Antibody Fv replacements against a PIN domain-containing protein

The target is a PIN domain-containing protein from Alphaproteobacteria.

Target sequence: MPCVLDASAVLCLLFSEKGADMVEARLGDASISVVNYTEVLSKLVDRGLDAEEAIRDLSDLDITVLPVGQEVAEEAARLRGLSKEAGLSLGDRFCLALARGLGVPAVTTDRAWKDIAKSAGIKVELVR

Starting Fv, numbered sequentially along each chain: VH: EVQLVESGGGLVQPGGSLRLSCAASGFTFSDYRIHWVRKAPGKGLEWVARINTRGSRTRYADSVKGRFTISADTSKNTAYLQMNSLRAEDTAVYYCSRTEDNTAQYLDYWGQGTLVTVSS VL: DIQMTQSPSSLSASVGDRVTITCRASQDIYYALAWYQEKPGKAPKLLIYSASTLQSGVPSRFSGSRSGTDFTLTISSLQPEDFATYYCQQAFDARPTFGQGTKVEIK

Every structure and binding effect described here was predicted by computation, not measured.

The first candidate, H:N52S/L:F92E, gave a large predicted loss against the starting design. (H: and L: mark the binder's heavy and light chains; residues without a prefix are the target's.) H:N52, in CDR-H2, had hydrogen-bonded to the backbone of S59 and rested against D62, while L:F92, in CDR-L3, lay on P2, L66 and L102. The candidate could not be placed reliably on the target. Serine may be too short for that hydrogen bond, and glutamate puts a charge on a nonpolar patch, but the two effects could not be separated.

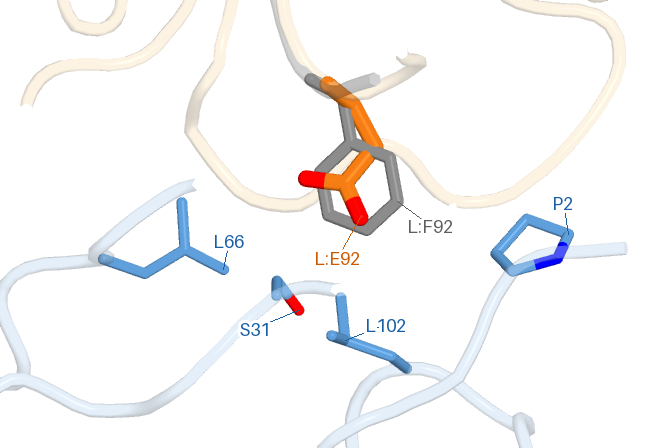
L:F92E laid onto the earlier design's pose near P2, S31, L66 and L102, with the old side chain gray, the new one orange and target residues blue. Only one of the repeated predictions is pictured each time, with dashes for its possible hydrogen bonds; the text counts only contacts that most of the models share.

H:A104G ranked far lower than the starting design. This CDR-H3 alanine had only grazed the target strand at T64 and V65, and the glycine version had no dependable pose. Such light contact does not explain the size of the effect. Possibly the extra backbone freedom of glycine unsettled the loop.

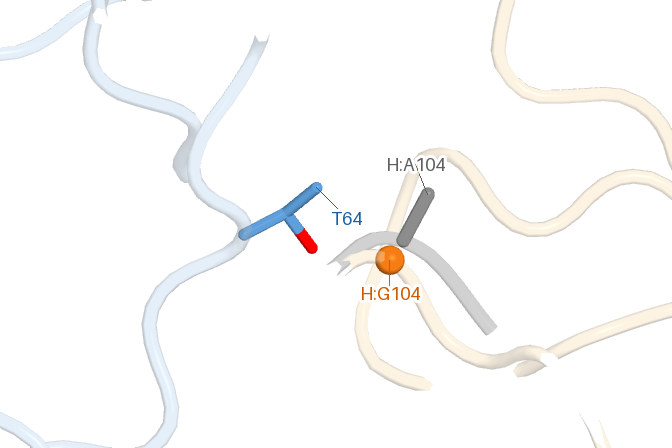
H:A104G, shown with T64.

L:Y30E was predicted to be neutral and was not kept. The CDR-L1 tyrosine had covered L66, V72 and L98 and hydrogen-bonded to the backbone of P67. Glutamate touched L98 and L102 and sat near the like-charged E71. Elsewhere, H:A104 gained a backbone hydrogen bond with V65 and H:Q105 a hydrogen bond to T64, while L:D93 no longer sat close to the like-charged D29 and L:A94 stopped packing against G28. These shifts may have offset the missing aromatic ring.

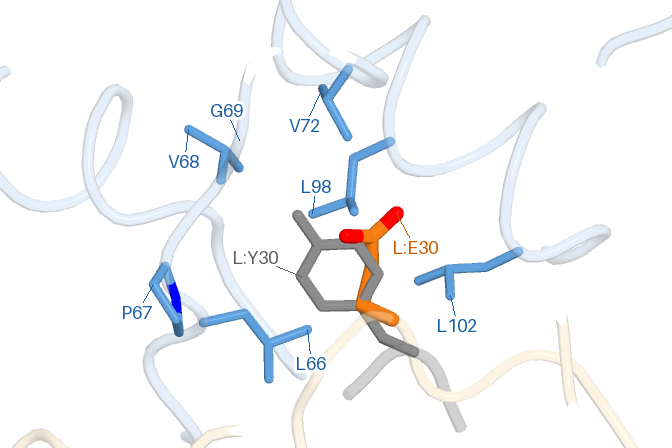
L:Y30E among L66, P67, V72, L98 and L102.

For H:N52R/H:N102T, the prediction was a large loss. Besides the H:N52 contacts, this put at stake those of H:N102 in CDR-H3, which had hydrogen-bonded to Y37 and nestled against Y37 and S59. No convincing complex emerged. Arginine might be too bulky at H:52, and threonine lacks the reach and amide group of asparagine; either could have been responsible.

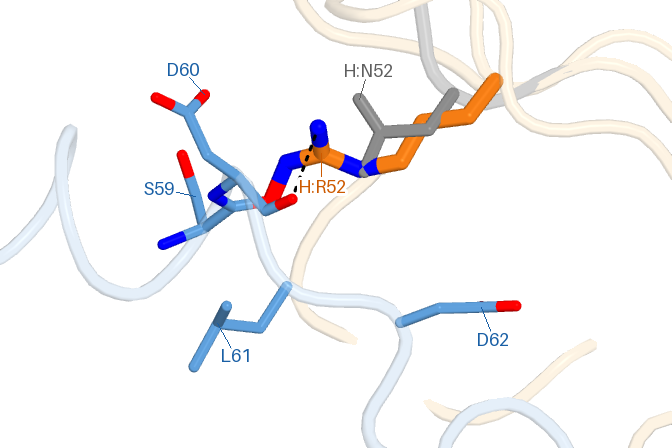
H:N52R beside S59, D60, L61 and D62.

H:R57V/H:N102D was predicted to be strongly deleterious. H:R57, in CDR-H2, had formed a salt bridge with E24, hydrogen-bonded to the backbone of D60 and leaned on L61. Valine can make neither polar interaction, and aspartate at H:102 adds negative charge facing an already acidic surface. With the pose left uncertain, these remain plausible reasons only.

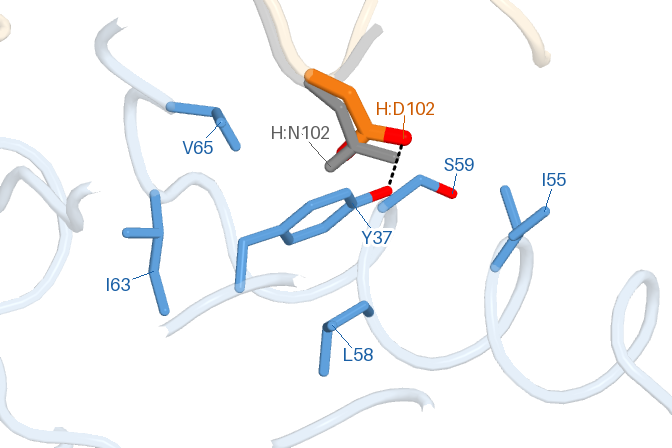
H:N102D with Y37, I55, L58, S59 and V65.

H:R57F ranked lower than the starting design. Phenylalanine settled against L27, D60, L61 and D62, but the E24 salt bridge and the hydrogen bond to D60 were gone. H:R59 picked up a hydrogen bond to the backbone of L27, and H:N102 lost its packing against Y37. Broader nonpolar contact apparently did not make up for the charge and hydrogen bonding of arginine.

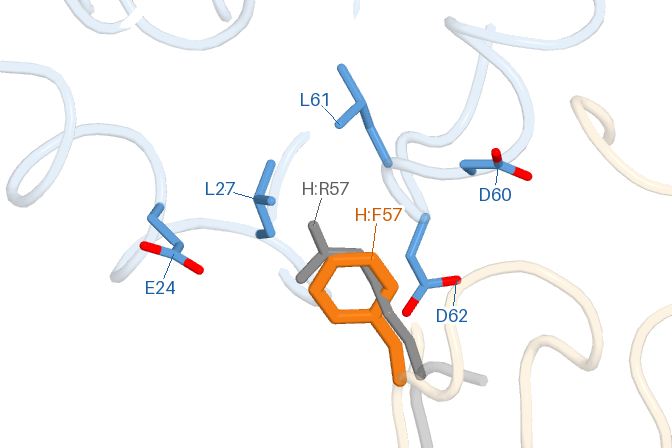
H:R57F near E24, L27, D60, L61 and D62.

With H:N52D/L:Y30R came a large predicted loss, and the binding geometry was unresolved. Aspartate cannot donate the side-chain hydrogen bond that H:N52 offered the S59 backbone, and it would lie close to D60 and D62. Arginine would bring a long, charged group to the hydrophobic patch under L:Y30. That position's tolerance of glutamate casts some suspicion on H:N52D, although H:52 was never changed alone.

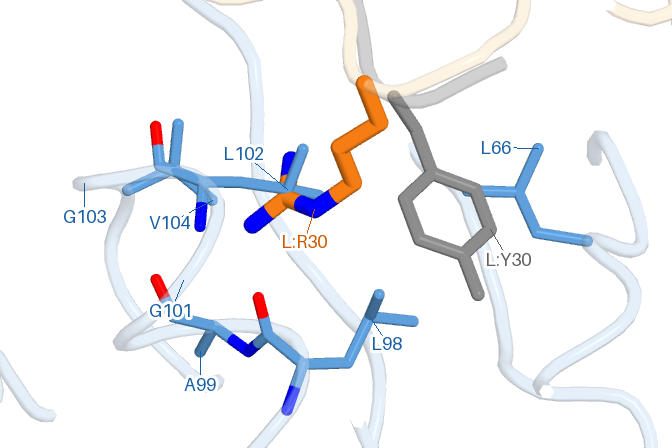
L:Y30R laid onto the earlier design's pose near L66, L98, G101 and L102.

H:R33K/H:R50F also ranked far below the starting design. H:R33 in CDR-H1 and H:R50 in CDR-H2 had both formed salt bridges with D62, and H:R33 had hydrogen-bonded to the backbone of I63. The candidate found no credible pose. Lysine keeps the charge but offers less hydrogen bonding, and phenylalanine removes the charge, so together they probably weakened the arginine cluster around D62.

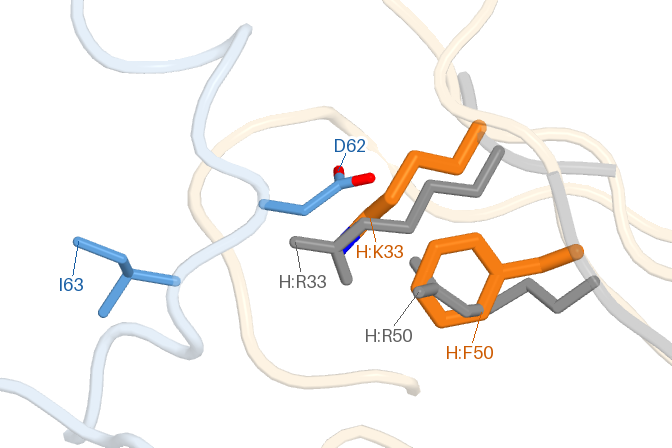
H:R33K/H:R50F with D62 and I63.

H:S30H/L:Q27I produced a predicted gain and became the best design so far. Neither serine nor histidine at H:30, in CDR-H1, made lasting contact with the target. At L:27, in CDR-L1, both glutamine and isoleucine just brushed P2. Isoleucine may suit a proline neighbor better, but the contacts do not account for the gain, and neither replacement can be credited alone. Both were carried forward.

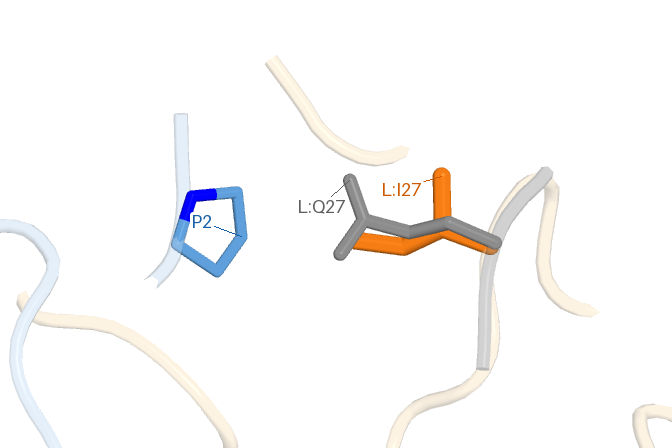
L:Q27I next to P2.

H:G55L was predicted to be highly deleterious relative to that new design. The CDR-H2 glycine had made only glancing contact with D60, and with leucine there was no trustworthy pose. Glycine can adopt backbone angles that other residues resist, so a side chain here may distort the loop or crowd the target.

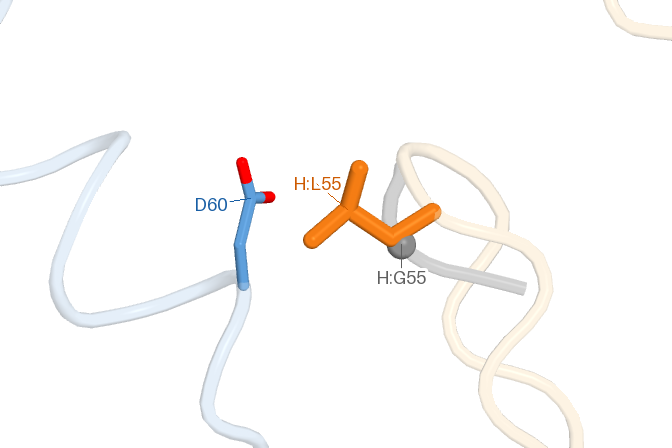
H:G55L next to D60.

H:N102D, this time alone, ranked far lower than the best design so far. In that design the asparagine touched Y37 and S59 and hydrogen-bonded to Y37 and the backbone of I55. The aspartate version could not be positioned with confidence. Since the two residues are almost the same size, the likely problem was chemical: a hydrogen-bond donor became a negative charge facing a backbone carbonyl.

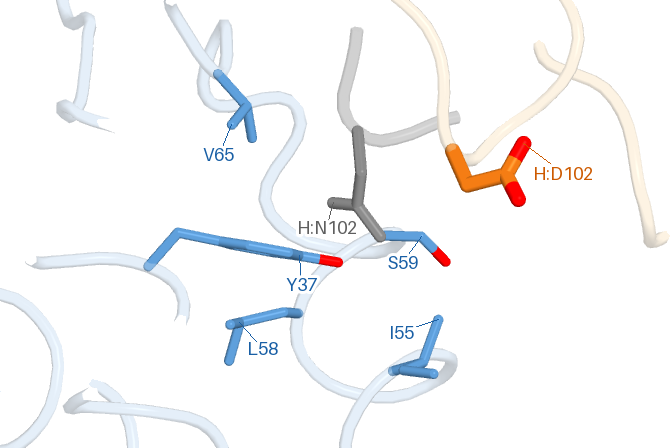
H:N102D near Y37, I55, L58, S59 and V65.

A large predicted loss followed H:R54L/H:G55R. H:R54, in CDR-H2, had lain against R56 and D60, forming a salt bridge with D60 despite the nearby positive charge of R56. No reliable arrangement was found for the candidate. Leucine cannot make that salt bridge, but losing the glycine might have been enough, given the result with H:G55L.

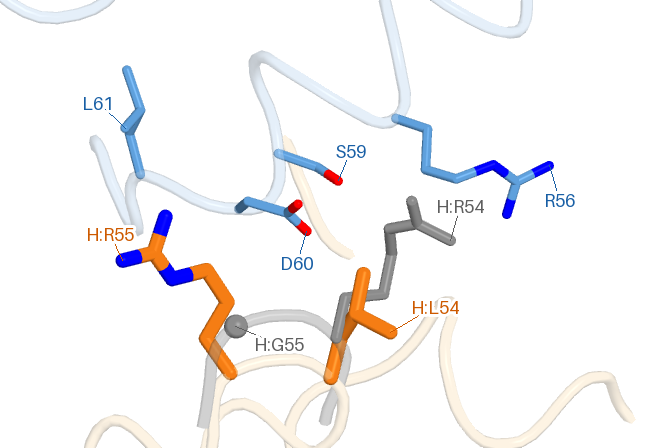
H:R54L/H:G55R with R56, S59, D60 and L61.

H:D101A was predicted to be beneficial and became the best design so far, with H:S30H/L:Q27I retained. Aspartate and alanine at this CDR-H3 position both sat against S59, and H:R33 gained a hydrogen bond to the backbone of L61. The aspartate had no salt bridge or hydrogen bond with the target, so alanine probably preserved the useful contact while removing a negative charge near an acidic stretch.

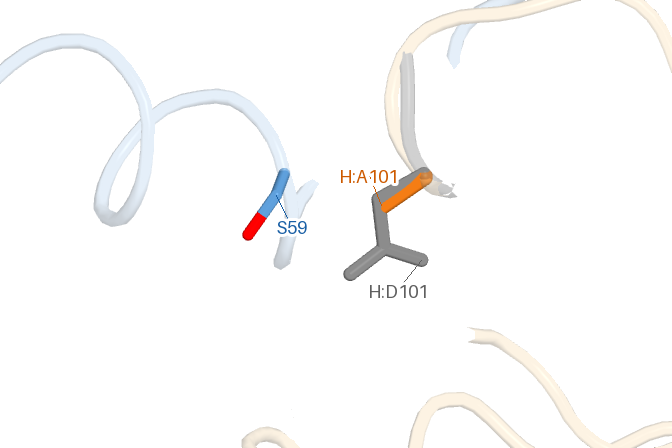
H:D101A against S59.

H:N102K ranked lower than the best design so far and was dropped. The asparagine now lay against Y37, L58 and S59 and hydrogen-bonded to the backbones of I55 and S59. Lysine kept that packing, hydrogen-bonded to S59, and added packing and a backbone hydrogen bond with V65, but lost the bond to I55. H:R33 traded its L61 hydrogen bond for one to the I63 backbone and a salt bridge with D62. Meanwhile H:R57 lost its hydrogen bond to D60, and H:R59 its salt bridge with D62. The longer side chain seems to have fitted at the expense of the surrounding polar network.

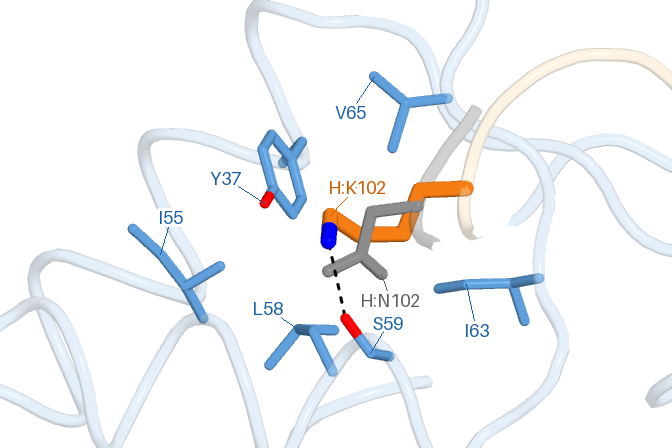
H:N102K among Y37, I55, L58, S59 and V65.

The best design overall carried H:S30H/H:D101A/L:Q27I. It ranked far higher than the start, and its predicted interface was moderately confident.

Final sequence: VH: EVQLVESGGGLVQPGGSLRLSCAASGFTFHDYRIHWVRKAPGKGLEWVARINTRGSRTRYADSVKGRFTISADTSKNTAYLQMNSLRAEDTAVYYCSRTEANTAQYLDYWGQGTLVTVSS VL: DIQMTQSPSSLSASVGDRVTITCRASIDIYYALAWYQEKPGKAPKLLIYSASTLQSGVPSRFSGSRSGTDFTLTISSLQPEDFATYYCQQAFDARPTFGQGTKVEIK

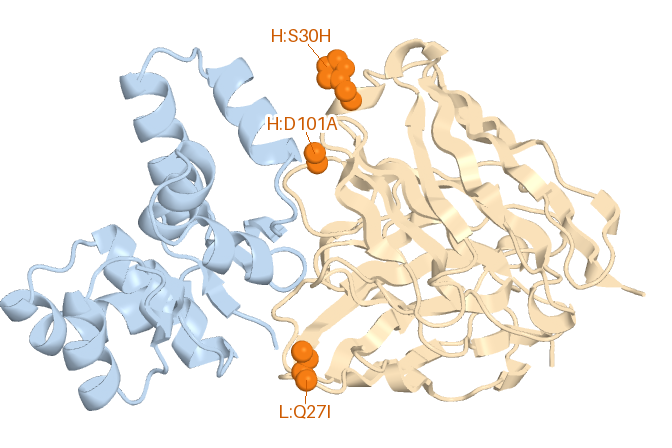
The whole final complex, with the target pale blue, the binder pale orange and side chains that differ from the start as orange spheres.

For this target, the predictions favor positive charge and hydrogen-bond donors facing E24 and the stretch from S59 to D62. In the final model, H:R50 and H:R59 paired with D62, H:R57 paired with E24, and H:R33, H:N52 and H:R54 bonded to the target backbone. Of these, only H:R57 was tested alone, and arginine ranked above phenylalanine. In CDR-H3, the predictions favor a small, uncharged residue at H:101 and the neutral amide of H:N102 beside Y37, I55 and S59.

The light chain covered the nonpolar patch around P2, L66, V72, L98 and L102 with L:I27, L:Y30 and L:F92, though the tyrosine proved replaceable by glutamate at no clear predicted cost. The predictions argue against acidic residues at H:101 or H:102, lysine at H:102, stripping arginines from the acidic surface, bulky side chains at H:55 and glycine at H:104. Those last two positions hardly touched the target, yet changing either gave a large predicted loss.